# Mutating a minibinder against a RusA-like resolvase

The target is a RusA-like resolvase from unclassified Caudoviricetes.

Target sequence: MSHVTRLDAAGIRIRLPWVTPPLSENHRHNRWKKARLTAEIRETIGWYLRAARAPKGVEHVTITLTQYPKTAHRRDADNLVSTLKPLADGIVDYGMLSDDTPDLMTKNMPVIGEVDRQDPRLELEVRWR

Starting binder sequence: QRDDYIGDKSLEQLLAAIRRFARRMKRLRRRPRSGGEADEEYRRLKMIYEVAVEILRERLARQ

Structure prediction before any mutation:
Amino acid sequence: MSHVTRLDAAGIRIRLPWVTPPLSENHRHNRWKKARLTAEIRETIGWYLRAARAPKGVEHVTITLTQYPKTAHRRDADNLVSTLKPLADGIVDYGMLSDDTPDLMTKNMPVIGEVDRQDPRLELEVRWR
Amino acid sequence: QRDDYIGDKSLEQLLAAIRRFARRMKRLRRRPRSGGEADEEYRRLKMIYEVAVEILRERLARQ
């Protein structure tokens, strides 16, 4: 199963290896666990970008993180926001752009998508120009 | 231009990463299971390992 889908000439969708956000605003991780998870997220996105042959040195990147939960229980989008920063850092590490400042990267508000009991997942859409 | 693949890792770096993932997966498998967290870490590593292997396979096919 491909974890990366080309959407068009300037966009991909990545199926992340987590079903729920690995790093969240409301999770009370100790400092060492938070650092380890942050590093894991940054490395992981780099491998998917390499597999997708994502371009380097683009002018602008827009990212949208979406969770498709298994159940209809209330979800907190702030948990997704905590995960978004290391994903953005990994995109910068890869070299798609030089920094994640607002003039170079738009980080859309994360989305809680439809319940999908058969295939709960976390997806990142990456678009560039 | 001649190559759509925009990777920044040399073949040696790619192989080293694959070996590193494989060793860690082996260690996780050999330890007594501590529950879902260890199993999830193994699964995530396996996914990244498979991505790295696919990149290697594609690079070799282009030569």

All structures and effects on binding described here are computed predictions, not measurements.

## The second helix and the N-terminal loop

Q: Does mutating the binder's isoleucine 48 to leucine leave binding intact?

A: Yes, predicted binding is essentially untouched. In the binder's second helix, Ile48 rests against the target's Thr44 and Trp47, and leucine does the same. These equally large hydrophobic side chains seem interchangeable in this setting. The starting design remains the best design so far.

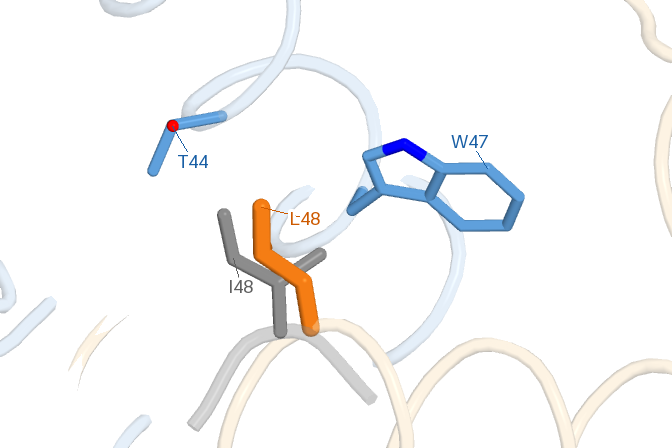
Isoleucine 48 to leucine beside the target's Thr44 and Trp47, with the old side chain gray, the new one orange and target residues blue. Dashes in these pictures mark polar contacts in a single prediction; the discussion ignores those that don't recur across predictions.

Q: Is the binder likely to gain or lose affinity with tyrosine 5 mutated to leucine?

A: Likely neither; predicted affinity holds. Position 5 lies in the binder's N-terminal loop, where neither residue keeps steady contact with the target, so removing the ring has little to disturb. Tyr5 stays.

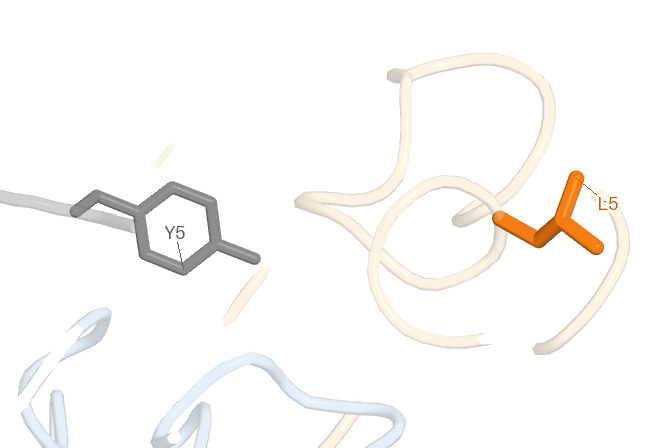
Tyrosine 5 to leucine, with the old binder overlaid on the new pose.

Q: Does binding rise after mutating the binder's tyrosine 5 to aspartate?

A: No, it stays flat in the prediction. Aspartate brings a negative charge but, like tyrosine, finds no lasting partner on the target. The starting design still stands.

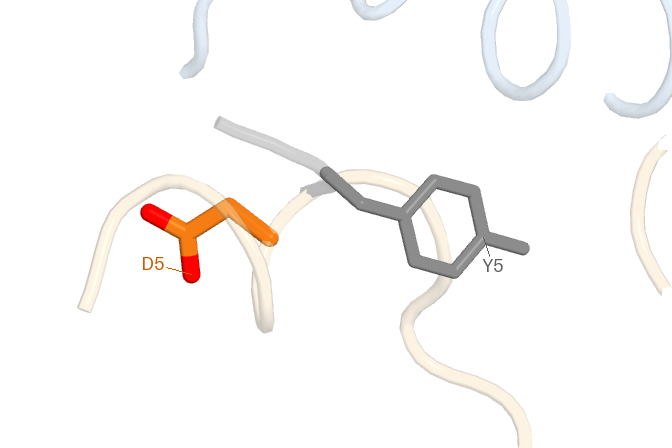
Tyrosine 5 to aspartate, with the old binder superimposed on the new pose.

## The first helix and the loop before it

Q: What is the verdict on mutating the binder's isoleucine 6 to proline and alanine 17 to serine together: a help, a hindrance, or neither?

A: A predicted help, and this becomes the best design so far. In the loop, Ile6 grazes the target's Lys56 and Tyr94, while proline brushes only Lys56. In the first helix, serine lies against the target's Trp47 as alanine did. Elsewhere, the binder's Glu37 gains a salt bridge to the target's Lys33. Proline may stiffen the loop, but this step cannot tell us which mutation matters.

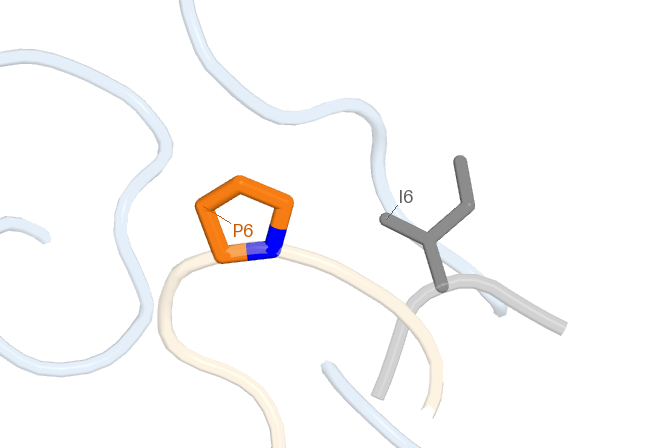
Isoleucine 6 to proline, with the old binder laid over the new pose.

Q: Does mutating the binder's tyrosine 5 to glutamate make it a better binder?

A: No, it is predicted to be no different. The binder's Tyr5 now leans on the target's Lys56, and glutamate gives up that contact without forming a salt bridge in its place. The contact appears dispensable, and the mutation is not kept.

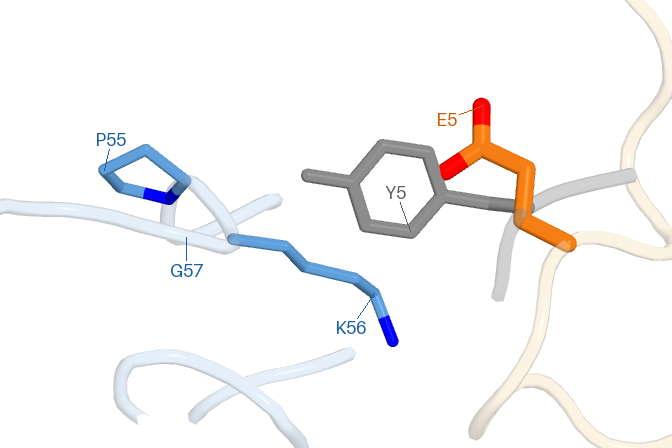
Tyrosine 5 to glutamate near the target's Pro55, Lys56 and Gly57.

## Around the target's Trp47 and Arg50

Q: Does mutating the binder's lysine 9 to tyrosine and glutamate 58 to tryptophan leave binding intact?

A: Yes, modelled binding is much the same. The loop residue Lys9 lies against the target's Trp47 and Arg50, bringing two positive charges close. Tyrosine keeps both contacts, removes the like charge and hydrogen bonds to Arg50. In the second helix, Glu58 has a salt bridge to the target's Arg53, which tryptophan replaces with packing. A gain and a loss may cancel, or neither may matter much. The pair is set aside.

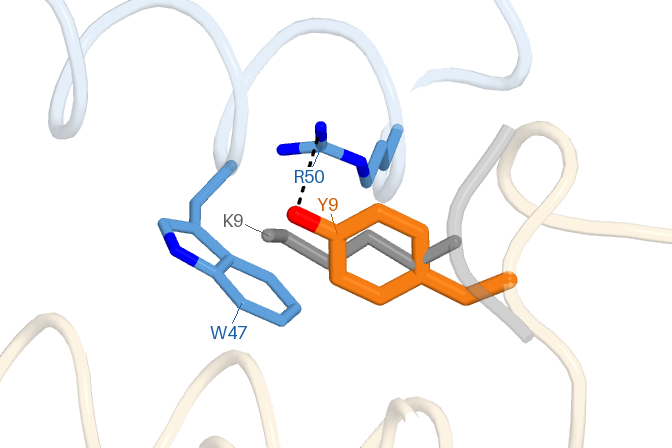
Lysine 9 to tyrosine beside the target's Trp47 and Arg50.

Q: Is the binder likely to gain or lose affinity with valine 51 mutated to leucine?

A: It is predicted to gain affinity. Both residues reach from the second helix to the target's Trp47 and Tyr48. Leucine is one carbon larger and may fit more snugly against these aromatic rings; it also generally suits a helix better than valine does. Leu51 joins the best design so far.

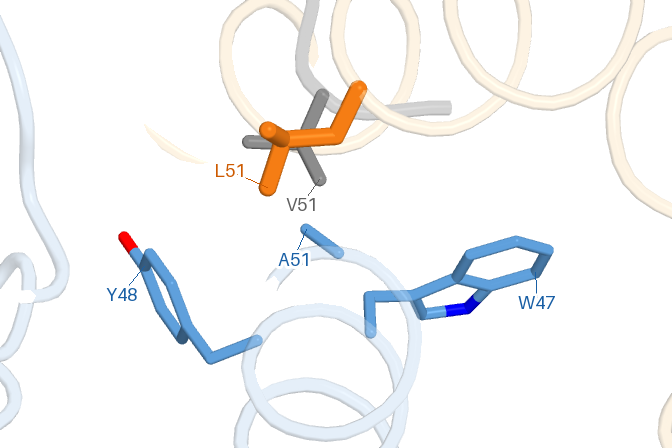
Valine 51 to leucine among the target's Trp47, Tyr48 and Ala51.

## Charged contacts and the first helix

Q: Does binding rise after mutating the binder's arginine 44 to tyrosine?

A: No, predicted binding falls sharply. From the second helix, Arg44 lies along the target's Pro17 and Trp18 and forms a salt bridge with its Glu40. Arginine suits such a spot, offering a long stem for packing and a charged tip. Tyrosine is stiffer and uncharged, which may explain the loss, though the variant cannot be placed reliably on the target. Arg44 stays.

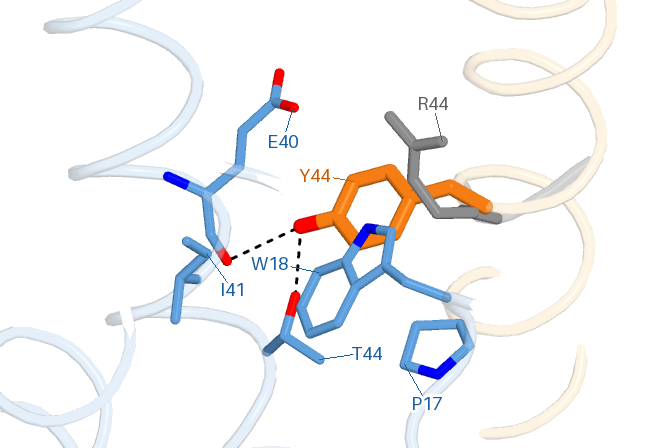
Arginine 44 to tyrosine near the target's Pro17, Trp18, Glu40 and Thr44.

Q: Is mutating the binder's aspartate 3 to asparagine a help, a hindrance, or neither?

A: Neither, really, in the prediction. Asp3, in the N-terminal loop, forms a salt bridge with the target's Arg53, while neutral asparagine has no stable contact. A bridge so near the end of a chain may be too mobile to contribute much. The best design so far is unchanged.

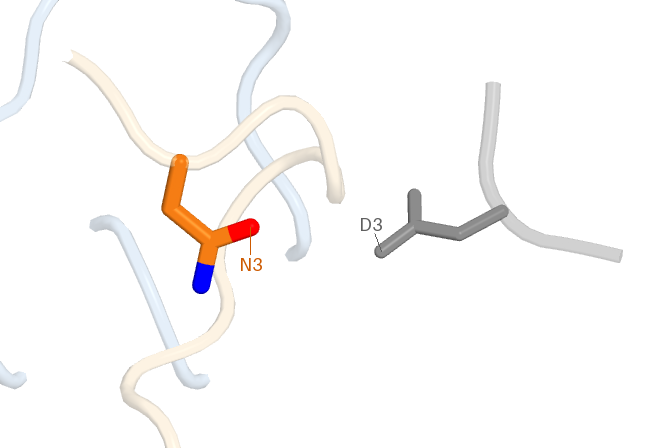
Aspartate 3 to asparagine, with the old binder overlaid on the new pose.

Q: Does mutating the binder's leucine 11 to isoleucine make it a better binder?

A: Yes, it is predicted to, and Ile11 is carried forward. Neither residue at this first-helix position touches the target consistently, so the contacts do not explain the gain. An effect on the binder's own packing is one possibility.

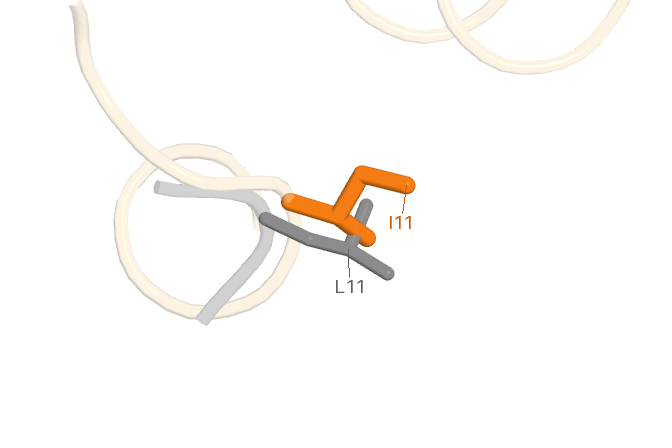
Leucine 11 to isoleucine, with no target residue close enough to show.

## The second helix against the target's aromatic residues

Q: Does mutating the binder's leucine 51 to tyrosine leave binding intact?

A: No, it severely impairs predicted binding. Leu51 here touches the target's Met1, Trp47 and Tyr48. Tyrosine keeps Tyr48 and reaches the target's Ala51, but loses Met1 and Trp47. Taken with the valine result, this suggests a space that leucine fills well and a long, rigid ring fits poorly. Leu51 is retained.

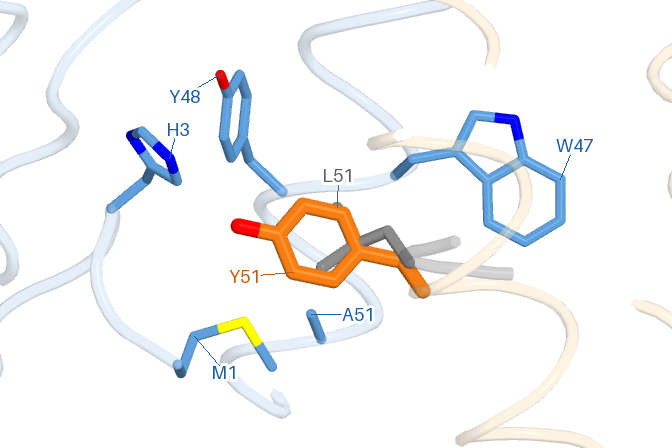
Leucine 51 to tyrosine among the target's Met1, His3, Trp47, Tyr48 and Ala51.

Q: Is the binder likely to gain or lose affinity with alanine 52 mutated to leucine?

A: It is predicted to lose a great deal. The binder's Ala52 sets its methyl group against the target's Trp47, and the leucine variant yields no trustworthy bound arrangement. The likely reason is crowding: where a helix passes close to a tryptophan ring, a larger side chain can force the surfaces apart. Ala52 stays.

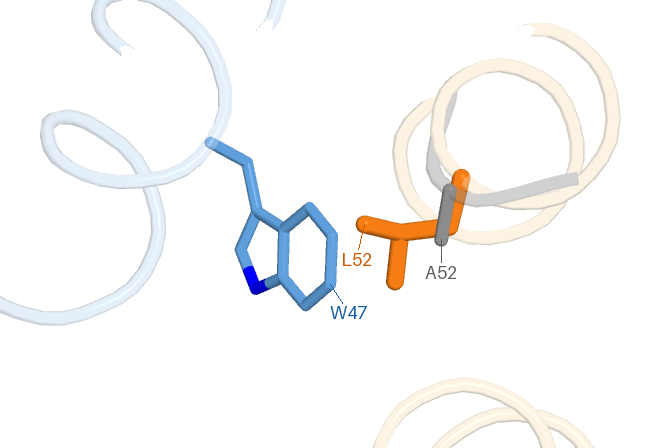
Alanine 52 to leucine beside the target's Trp47, with the variant laid onto the earlier design's pose.

Q: Does binding rise after mutating the binder's methionine 47 to valine and glutamate 54 to glutamine?

A: Yes, it rises in the prediction, and both second-helix mutations are carried forward. Met47 touches the target's His3, Pro17 and Tyr48, while the shorter valine keeps His3 and Pro17. Glu54 has no steady partner, and glutamine just brushes the target's Ala51.

Nearby, the target's His3 gains a hydrogen bond from the binder's Glu50 and packing from its Leu51, while the binder's Phe21 loses contact with the target's Glu43. A closer fit around His3 may account for the gain, but neither mutation can be credited alone.

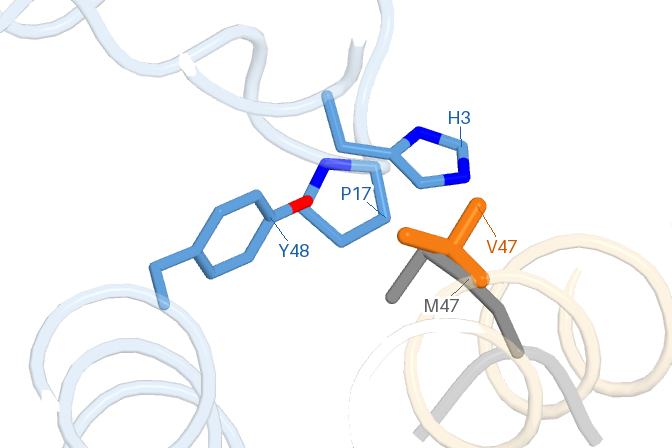
Methionine 47 to valine beside the target's His3, Pro17 and Tyr48.

Q: In the present design, is mutating the binder's isoleucine 48 to leucine a help, a hindrance, or neither?

A: A predicted help, and Leu48 enters the best design so far. Like isoleucine, it rests on the target's Thr44 and Trp47. Elsewhere, the binder's Arg44 gains packing against the target's Glu40, although the binder's Glu41 also approaches that like charge. The binder's Tyr5 trades a hydrogen bond to the target's Arg53 for packing on Lys56.

This same mutation made no difference in the first step. Neighboring binder positions 47 and 51 have since changed, among others, so leucine's shape may suit the new surroundings better.

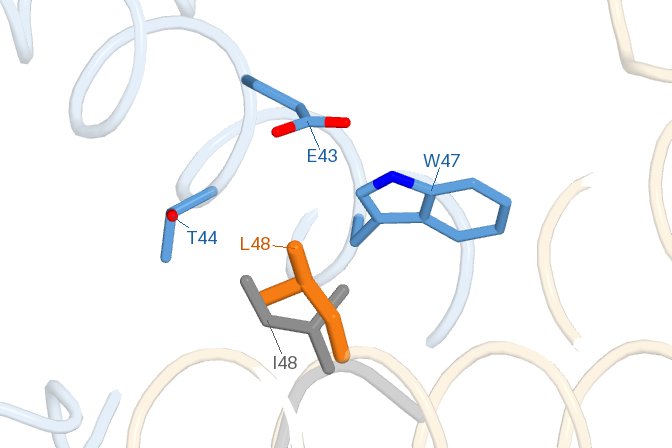
Isoleucine 48 to leucine near the target's Glu43, Thr44 and Trp47.

## Position 9 and the middle of the second helix

Q: Does mutating the binder's lysine 9 to proline make it a better binder?

A: No, it is predicted to bind about as well. Proline still touches the target's Arg50 and removes the like charge beside it, but no longer reaches Trp47. The binder's Tyr5 also loses contact with the target's Lys56. These effects may offset one another or all be small. Lys9 remains.

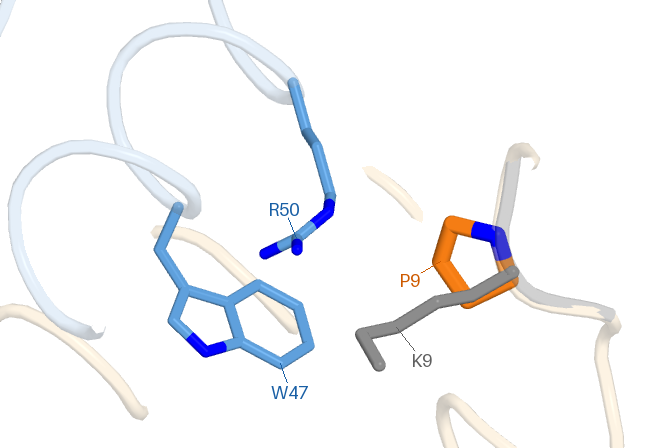
Lysine 9 to proline beside the target's Trp47 and Arg50.

Q: Does mutating the binder's lysine 9 to tyrosine and leucine 48 to asparagine leave binding intact?

A: No, it impairs predicted binding, and neither mutation is kept. Tyr9 retains lysine's packing on the target's Trp47 and Arg50. Asn48 still touches the target's Thr44 and Trp47 and adds a hydrogen bond to Thr44, but the binder's Arg44 loses a salt bridge to the target's Glu43.

Asparagine is the likelier cause, since it puts a polar group in a hydrophobic contact and Tyr9 was tolerated in an earlier pair. However, neither is tested alone.

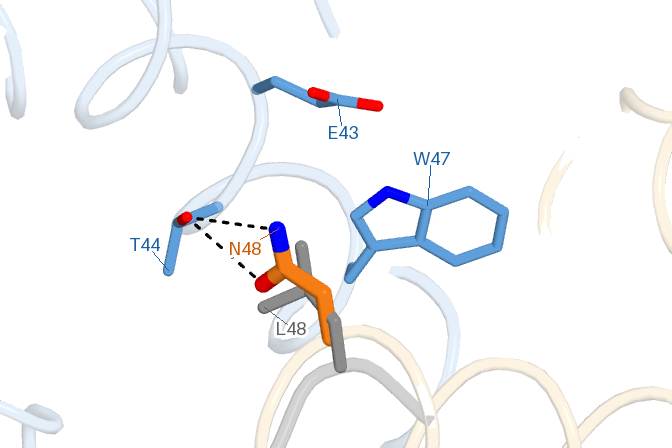
Leucine 48 to asparagine near the target's Glu43, Thr44 and Trp47.

Q: Is the binder likely to gain or lose affinity with tyrosine 49 mutated to histidine?

A: Likely neither; computed affinity holds. Although position 49 is in the second helix, neither ring engages the target steadily. The binder's Tyr5 again slips off the target's Lys56 without evident cost. Tyr49 stays.

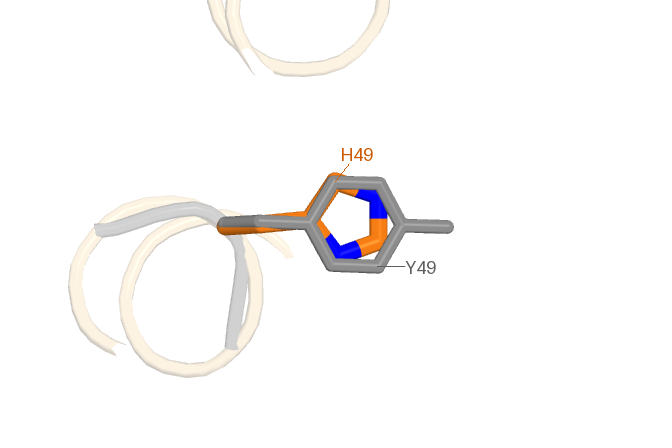
Tyrosine 49 to histidine, with no target residue near enough to show.

## What the target wants from a binder

The best design overall carries Pro6, Ile11, Ser17, Val47, Leu48, Leu51 and Gln54. It is predicted to bind far better than the starting design, and its interface is modelled with confidence.

Final binder sequence: QRDDYPGDKSIEQLLASIRRFARRMKRLRRRPRSGGEADEEYRRLKVLYELAVQILRERLARQ

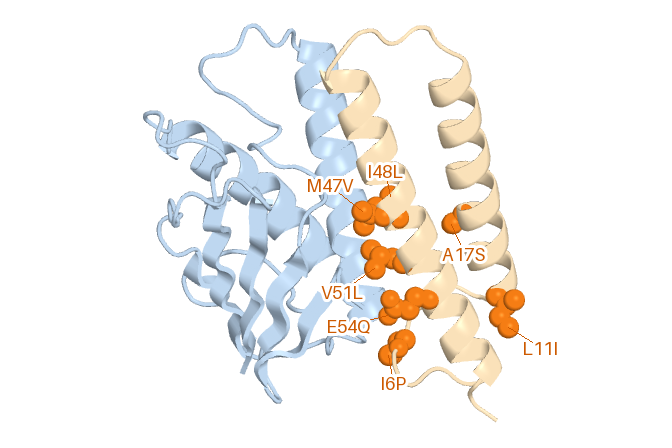
The whole final complex, with the target pale blue, the binder pale orange and side chains that differ from the start as orange spheres.

The predictions favor a close, largely hydrophobic fit around the target's Trp47, which is surrounded by the binder's Lys9, Leu14, Ser17, Phe21, Leu48, Leu51, Ala52 and Ile55. They favor leucine at binder positions 48 and 51, the former only once other mutations are in place, and a small residue at 52. Beside this core, the binder's Val47 and Glu50 meet the target's His3, although their separate contributions are unknown.

They also favor arginine at binder position 44, where it packs against the target's Pro17 and Trp18 and pairs with Glu40 and Glu43. Further salt bridges, not tested directly, join the binder's Asp8, Arg20 and Glu37 to the target's Lys56, Glu43 and Lys33, respectively. Binder positions 3, 5, 9 and 49 tolerate the replacements tried, while isoleucine is favored at 11 despite making no steady contact.

In the binder, the predictions argue against tyrosine at 44 or 51, added bulk at 52 and, less certainly, a polar side chain at 48.